Design review of a minibinder against Paenibacillus cysteine dioxygenase

The target is a cysteine dioxygenase from an unclassified Paenibacillus, possibly one domain of the full protein. Its site spans a histidine-bearing pocket, loops and strands rich in lysine and arginine, and helices with exposed hydrophobic side chains.

Target sequence: MSWNSFVNELERNVDWNDKSYRDSRAVEQILYEFGRQPEIIRERCETILLNNELLEEYEPHMNYPRITMDKFMLYMHPEDLFRIRIHRFKHKKLNGETTAKVHSHKWLYSTLILKGAYRDKSYRILNVNEQEKKAELSLVGDRVLSEGDTYSGMLDIAHQTINESVDEHCLTLFIRGKAMFPNARIYQPESGTFYPTYGARQQLRVGLEHISRLQVDFH

The starting binder has 65 residues, with two strands followed by two helices: MIDEFKLVFTKDGEEVVIDLVVDEDDEEGYDAYKEAVEIMSKYGFDVIYPALSASELNRIFLKEL

Here is the predicted structure of the unmutated complex.
Amino acid sequence: MSWNSFVNELERNVDWNDKSYRDSRAVEQILYEFGRQPEIIRERCETILLNNELLEEYEPHMNYPRITMDKFMLYMHPEDLFRIRIHRFKHKKLNGETTAKVHSHKWLYSTLILKGAYRDKSYRILNVNEQEKKAELSLVGDRVLSEGDTYSGMLDIAHQTINESVDEHCLTLFIRGKAMFPNARIYQPESGTFYPTYGARQQLRVGLEHISRLQVDFH
Amino acid sequence: MIDEFKLVFTKDGEEVVIDLVVDEDDEEGYDAYKEAVEIMSKYGFDVIYPALSASELNRIFLKEL
């Protein structure tokens, strides 16, 4: 089986415009069948490594320093109907005591655990008030996903994902559909509120201004 | 999963932390990170846990697959 066969199966068998994600089981099956053949994934990684044009195209969509997870882009559909990635959820020796934030996504997705495990706590999102930025969360799942397991995320589910291993990373093969909303959301259960995700440049400017004021104080 | 990252800068044993939650469709994050590292270097700070290049990250996944 080949990388192109994997991509073609996803294109042929999935309606990426369907907000109900009725094809999620088909996506999980395709993930399972192809993800059990790590040589196909390795060949794609090698292809990208040797192709500077692909590296340059995908690099803005990959990670920069993270405590919790590394993200590597394997494929971006030309019309952005779906993207394929590998994720590495870092173990506790690297990740420390950082807790994952409860969040929802702006797209549908499916994932396969390639190695290791992570704990997923998932919540139904209820009674959303868009003006006040309030929502209720109802716990609907708390499970450990391990090698060979698949999972599909829906738009009305928030979750947090934690690798509880001290010294073993969790690797996943991940497919997301097209963005159906402008932003993902971060939930703060203690206050019943949420806020959208936004760009890094503005956030870094605020952080750098604070540090600059500290430098002035040394004089 | 969301794009969470933590920048940790150190100077003379002091640490300064900037925590971010970034929209994953933000295409300027890596360039903004590199700019921040360069600015902090001018103030004498070093970064802890610098970013991996796409090439380095690819090689990590190749070994672990």

All structures and binding changes described here are computed predictions, not experimental observations. Each trial edits the parent sequence, meaning the best design so far, and is compared with it.

Trial 1 changes Ile2 to Val, Leu20 to Val and Glu24 to Gln, and is computed to be unfavorable. The neutral glutamine gives up the binder's salt bridges to target Arg85 and Arg176, a plausible cost. Val2 loses target Lys101, while Val20 adds target Ala200. The parent sequence stays.

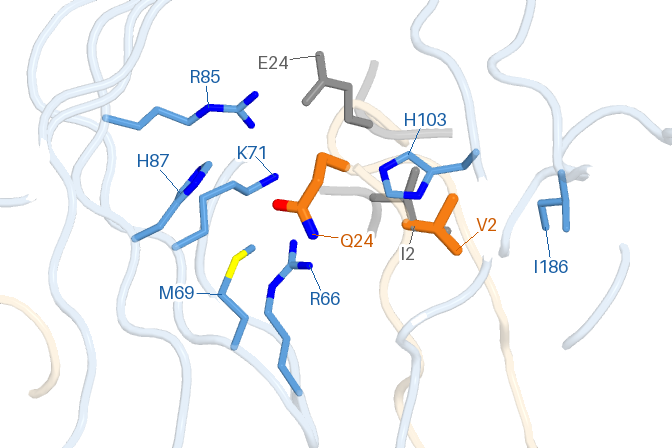
Glu24 to Gln and Ile2 to Val near target Arg85, Lys71 and His103, with old side chains gray, new ones orange and target residues blue. These views use one predicted model apiece and draw its polar contacts as dashes; the discussion ignores those that don't recur across predictions.

Trial 2, with Lys6 to Arg, Ile18 to Leu and Phe61 to Leu, is more likely to bind, by the model. Arg6 adds a backbone hydrogen bond to target Pro65, and Leu18 keeps the same helical neighbors. In the second helix, Leu61 retains target Phe72 and Ile86 and gains Cys45, while leaving His87, Arg88 and Leu171. An aliphatic side chain may fit this hydrophobic patch better, though no edit is isolated. All three carry forward.

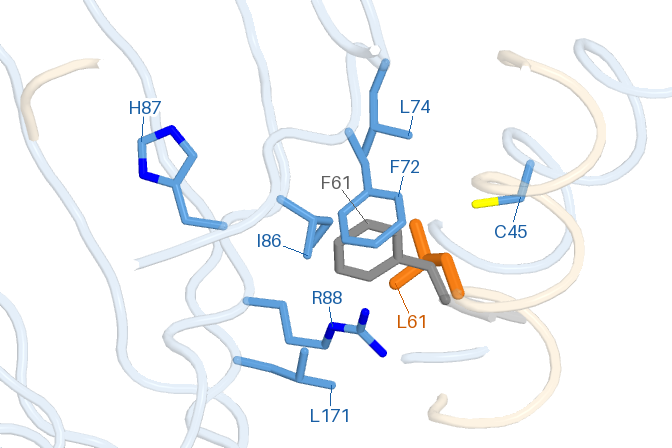
Phe61 to Leu among target Cys45, Phe72 and Ile86.

Trial 3 combines Ile2 to Pro, Phe5 to Ile, Ile60 to Glu and Glu64 to Ser, and is computed to be favorable. Pro2 adds target Thr197 to its contacts with His103 and Ile186, and its ring may steady the binder's N-terminus. Ile5 picks up target Pro65. The salt bridge to target Arg88 passes from binder position 64 to Glu60, while Ser64 hydrogen bonds to that arginine. This becomes the parent sequence.

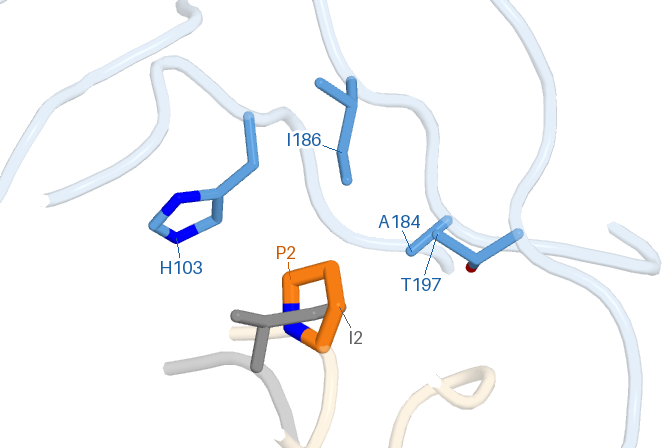
Ile2 to Pro beside target His103, Ala184, Ile186 and Thr197.

Trial 4 makes Asp23 to Gly, Glu24 to Arg, Tyr33 to Met and Ser53 to Pro. By the model, it is far less likely to bind. Glycine removes the salt bridge to target Lys106 and hydrogen bonds to Asn183, Ala184, Thr197 and Tyr198. Arg24 leaves target His105 and Trp107 and brings positive charge into a basic region. Met33 and Pro53 change little in contacts, so the acidic loop is the likelier source of the loss. The edits are dropped.

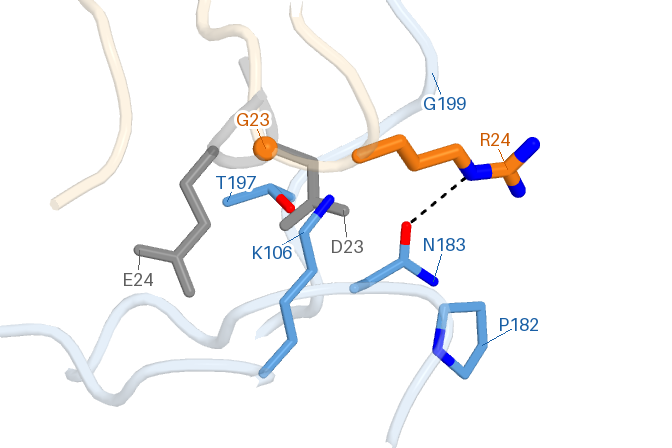
Glu24 to Arg and Asp23 to Gly near target Lys106, Asn183 and Thr197, with the old binder laid onto the new pose.

In trial 5, Leu20 to Met, Leu57 to Glu, Asn58 to Val and Ser64 to Glu are together computed to be about neutral. Met20 keeps leucine's partners. Glu57 loses target Met62, but Val58 picks it up along with Cys45, and Glu64 restores a salt bridge to target Arg88. Gains and losses may cancel, and the parent sequence stands.

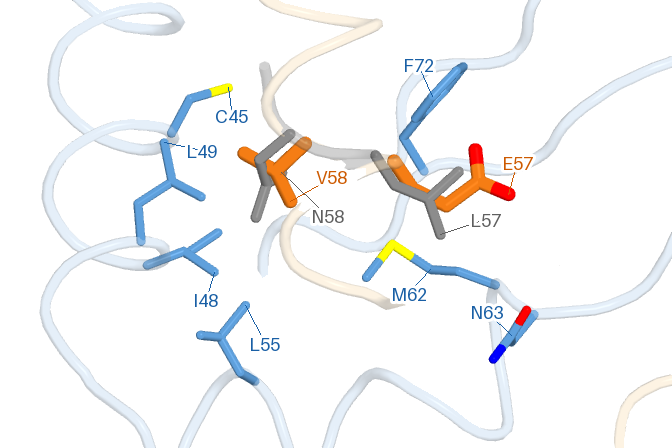
Asn58 to Val and Leu57 to Glu near target Cys45, Leu49, Met62 and Phe72.

Trial 6 pairs Val21 to Ile with Tyr30 to Ala, and the result is more likely to bind, by the model. Ile21 trades target Lys101 for hydrophobic Ile186 and keeps its backbone hydrogen bond to Gln203. Ala30 still touches target Pro60 but releases Asn63, which now hydrogen bonds to the backbone of binder Ala51. Removing the ring may let the binder settle against this loop. Both edits are kept.

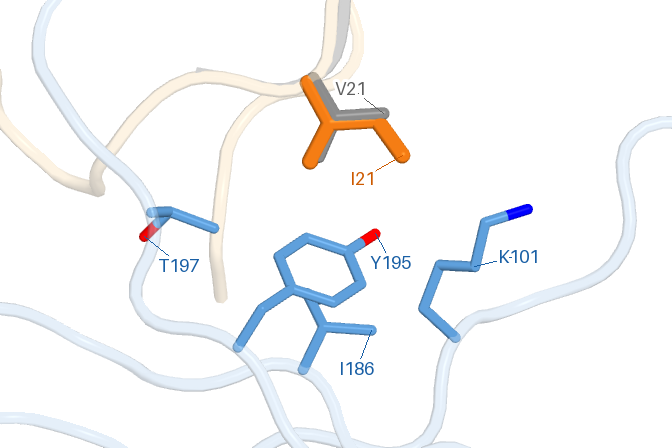
Val21 to Ile near target Lys101, Ile186, Tyr195 and Thr197.

Trial 7, Asp19 to Asn with Tyr33 to Phe, is computed to be unfavorable. Binder position 19 goes from grazing target Ile67 to having no lasting contact. Phe33 keeps target Tyr64 and Pro65 and adds Ala200 and Leu204, while binder Leu7 loses Leu204. These contacts offer no clear explanation, and neither edit is kept.

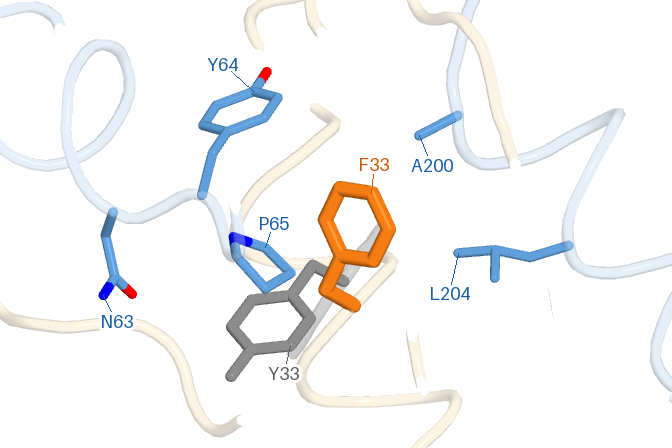
Tyr33 to Phe among target Tyr64, Pro65, Ala200 and Leu204.

With Val16 to Ile, Asp19 to Lys and Glu27 to Asp, trial 8 is much less likely to bind, by the model. Ile16 still meets target Ile211, Lys19 only brushes target Glu97, and Asp27 keeps the salt bridge to target Arg83 while adding His61. The contacts do not account for so large a loss. Removing the negative charge at binder position 19 may matter, as in trial 7. The parent sequence is unchanged.

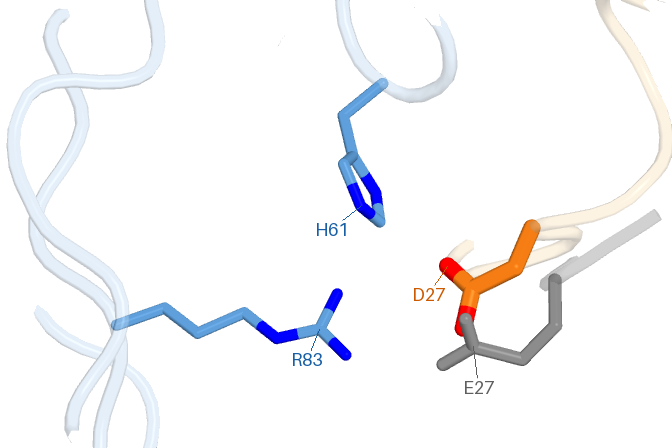
Glu27 to Asp beside target His61 and Arg83.

Trial 9 changes Asp23 to Asn and Glu28 to Leu, a pair computed to be strongly unfavorable. Asn23 preserves the hydrogen bonds to target Ala184, Thr197 and Tyr198 but loses the salt bridge to Lys106. Leu28, in the first helix, gives up the salt bridge to target Arg201. This suggests that charge matters at one or both positions. The acids are retained.

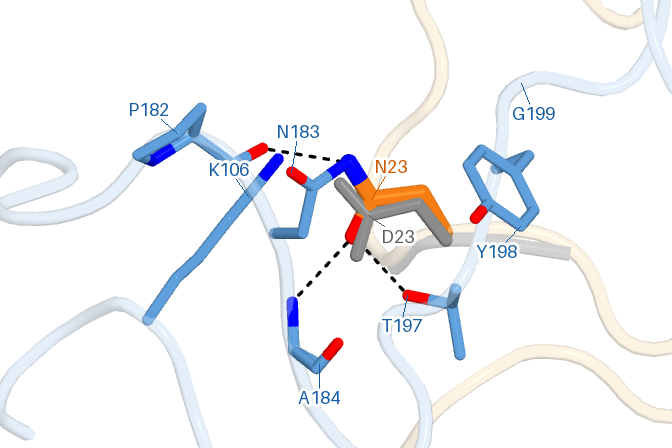
Asp23 to Asn near target Lys106, Pro182, Ala184 and Thr197.

For trial 10, Ala30 to Tyr and Leu57 to Glu make the binder far less likely to bind, by the model. Tyr30 adds contacts with target Glu59 and Tyr64, but binder Val22 loses Tyr64, perhaps through crowding. Glu57 abandons target Met62 and Phe72. It was tolerated in trial 5, though alongside Val58, which may have compensated, so either edit could be responsible. Both are discarded.

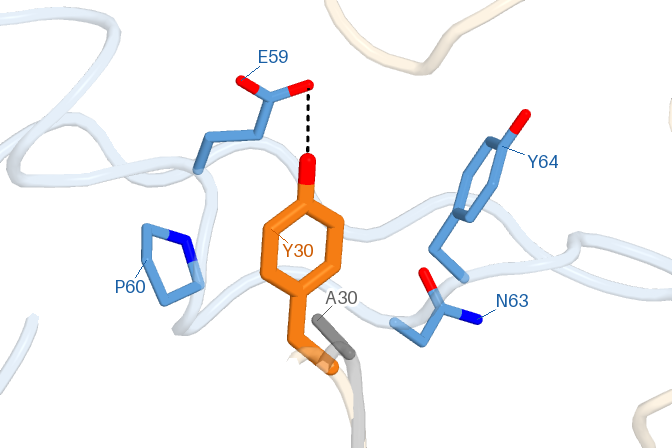
Ala30 to Tyr against target Glu59, Pro60, Asn63 and Tyr64.

Trial 11 brings together Pro2 to Ile, Glu14 to Lys and Ala30 to Glu, and is computed to be highly unfavorable. Ile2 loses target Ala184 and Thr197. Glu30 gains hydrogen bonds to the target loop but sits near target Glu59, where like charges probably repel. Lys14, previously a position without stable contact, only skims the target's C-terminal tail. None carries forward.

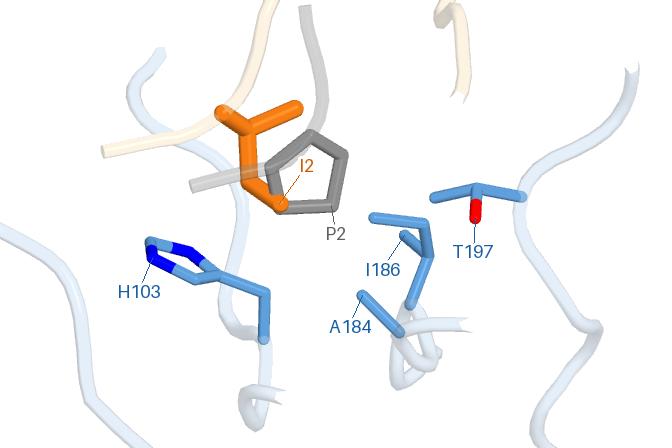
Pro2 to Ile near target His103, Ala184, Ile186 and Thr197.

Trial 12 introduces Pro2 to Arg, Glu28 to Thr, Leu52 to Ile and Leu57 to Phe. The model rates it much less likely to bind. Arg2 hydrogen bonds to target Thr68 but leaves Ala184, Ile186 and Thr197. Thr28 loses the salt bridge to target Arg201, Ile52 the backbone hydrogen bond to target Asn63, and Phe57 the contact with target Met62. Any of these could contribute, and the parent sequence stays.

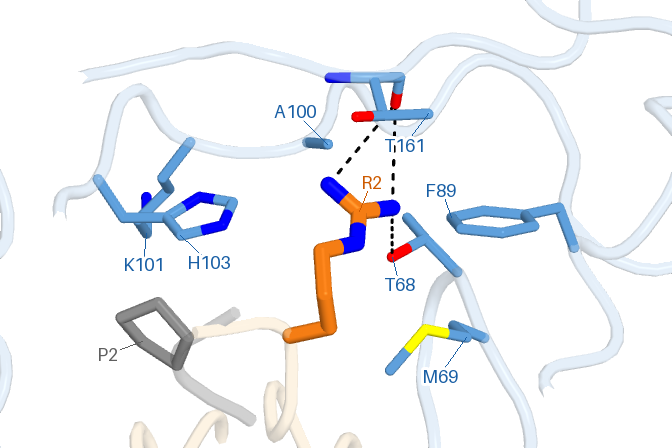
Pro2 to Arg near target Thr68, Met69, Lys101 and His103.

Trial 13, Ile5 to Trp and Met40 to Trp, is computed to be unfavorable. Trp5 adds target Ala200 to Tyr64 and Pro65, while Trp40 meets the same target Leu208 and Ile211 as methionine. Binder Val22 loses target Tyr64 and Gly199, so the extra bulk may displace existing packing. Neither tryptophan is kept.

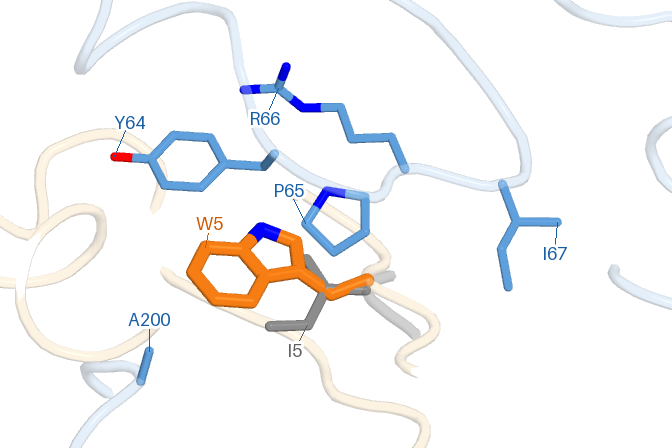
Ile5 to Trp beside target Tyr64, Pro65 and Ala200.

Ala30 to Ile and Ala54 to Leu, in trial 14, leave the design far less likely to bind, by the model. Ile30 shifts from target Pro60 to Asn63 and Tyr64. Leu54 gains target Leu55 and Tyr58 but loses the backbone hydrogen bond to Glu59. Larger side chains may hold the binder's helices away from this surface. Both alanines stay.

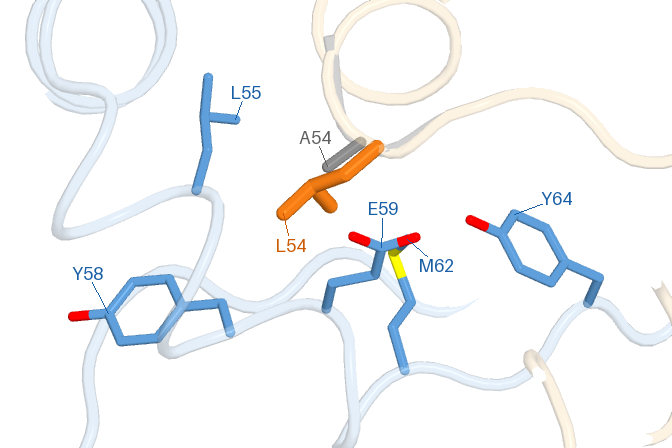
Ala54 to Leu among target Leu55, Tyr58, Glu59 and Met62.

Trial 15 applies Ala51 to Lys, Ala54 to Ser, Asn58 to Gln and Ser64 to Ala, and is computed to be strongly unfavorable. Lys51 loses alanine's close fit against target Asn63, Tyr64 and Pro65, including the backbone hydrogen bond, which is the most evident cost. Ser54 and Gln58 add hydrogen bonds to the backbone of target Leu55 and Met73, respectively, and Ala64 keeps its backbone bond to target Lys115. The set is dropped.

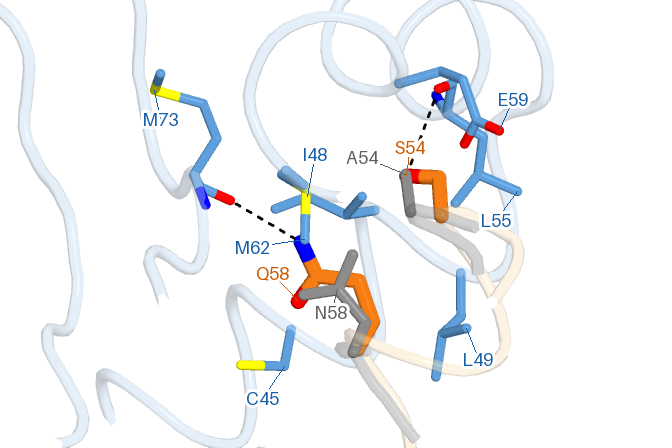
Asn58 to Gln and Ala54 to Ser near target Leu49, Leu55, Glu59 and Met73.

Trial 16, with Ile39 to Phe, Arg59 to Glu and Leu65 to Met, is less likely to bind, by the model. Phe39 adds target Ser212, but neighboring binder Ala36 loses target Leu208. Glu59 rests on target Leu49 as the arginine did, and Met65 keeps target Ile41 but loses Arg42. These modest changes single out no cause, and the parent sequence stands.

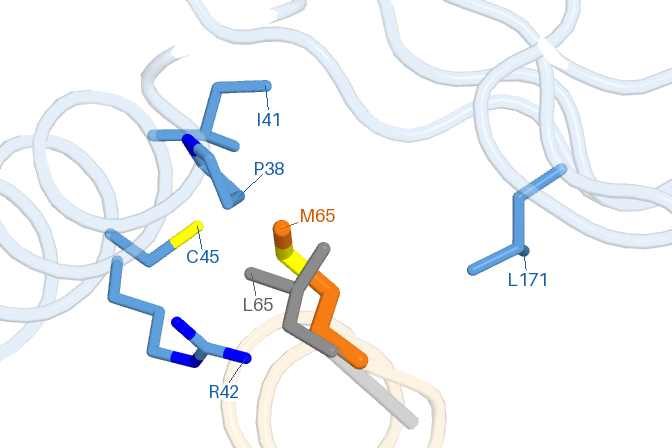
Leu65 to Met near target Ile41, Arg42 and Cys45.

The best design overall comes from trial 6 and carries the edits of trials 2, 3 and 6. By the model, it is far more likely to bind than the start, and its interface is predicted with confidence.

Final sequence: MPDEIRLVFTKDGEEVVLDLIVDEDDEEGADAYKEAVEIMSKYGFDVIYPALSASELNRELLKSL

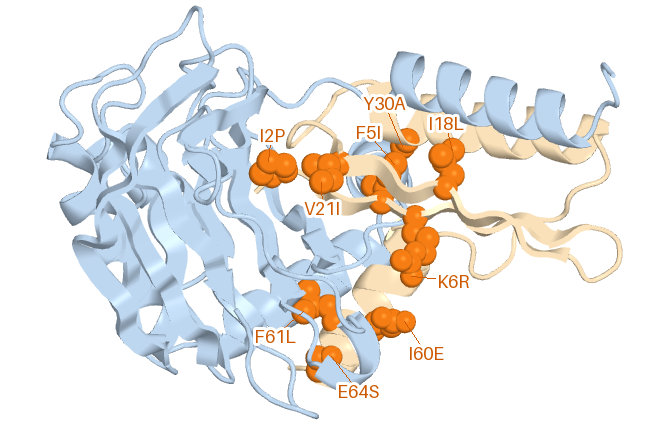
The final complex, with the target pale blue, the binder pale orange and side chains that differ from the start as orange spheres.

The predictions favor a binder that meets this target's basic residues with acids, although grouped edits make every single-position preference an inference. Binder Asp3 pairs with target Arg66 and Lys71, Asp23 with Lys106, Asp25 with Lys71, Arg85 and Arg176, Glu27 with Arg83, Glu28 and Glu35 with Arg201, and Glu60 with Arg88. Every trial that removes an acid at binder position 19, 23, 24 or 28 is computed to be unfavorable.

The hydrophobic contacts appear to suit moderate side chains. Binder Met1 and Pro2 sit at target His103, and Pro2 and Ile21 share Ile186. Binder Leu20, Ile39 and Met40 line the target helix bearing Leu204, Leu208 and Ile211, while binder Leu57 and Leu61 cover target Phe72. Along the target stretch from Glu59 to Pro65, the predictions favor alanine at binder positions 30, 51 and 54, probably because it allows close backbone approach. They argue against bulk at those positions, an acid facing target Glu59, and paired tryptophans at binder positions 5 and 40, even when such edits add contacts.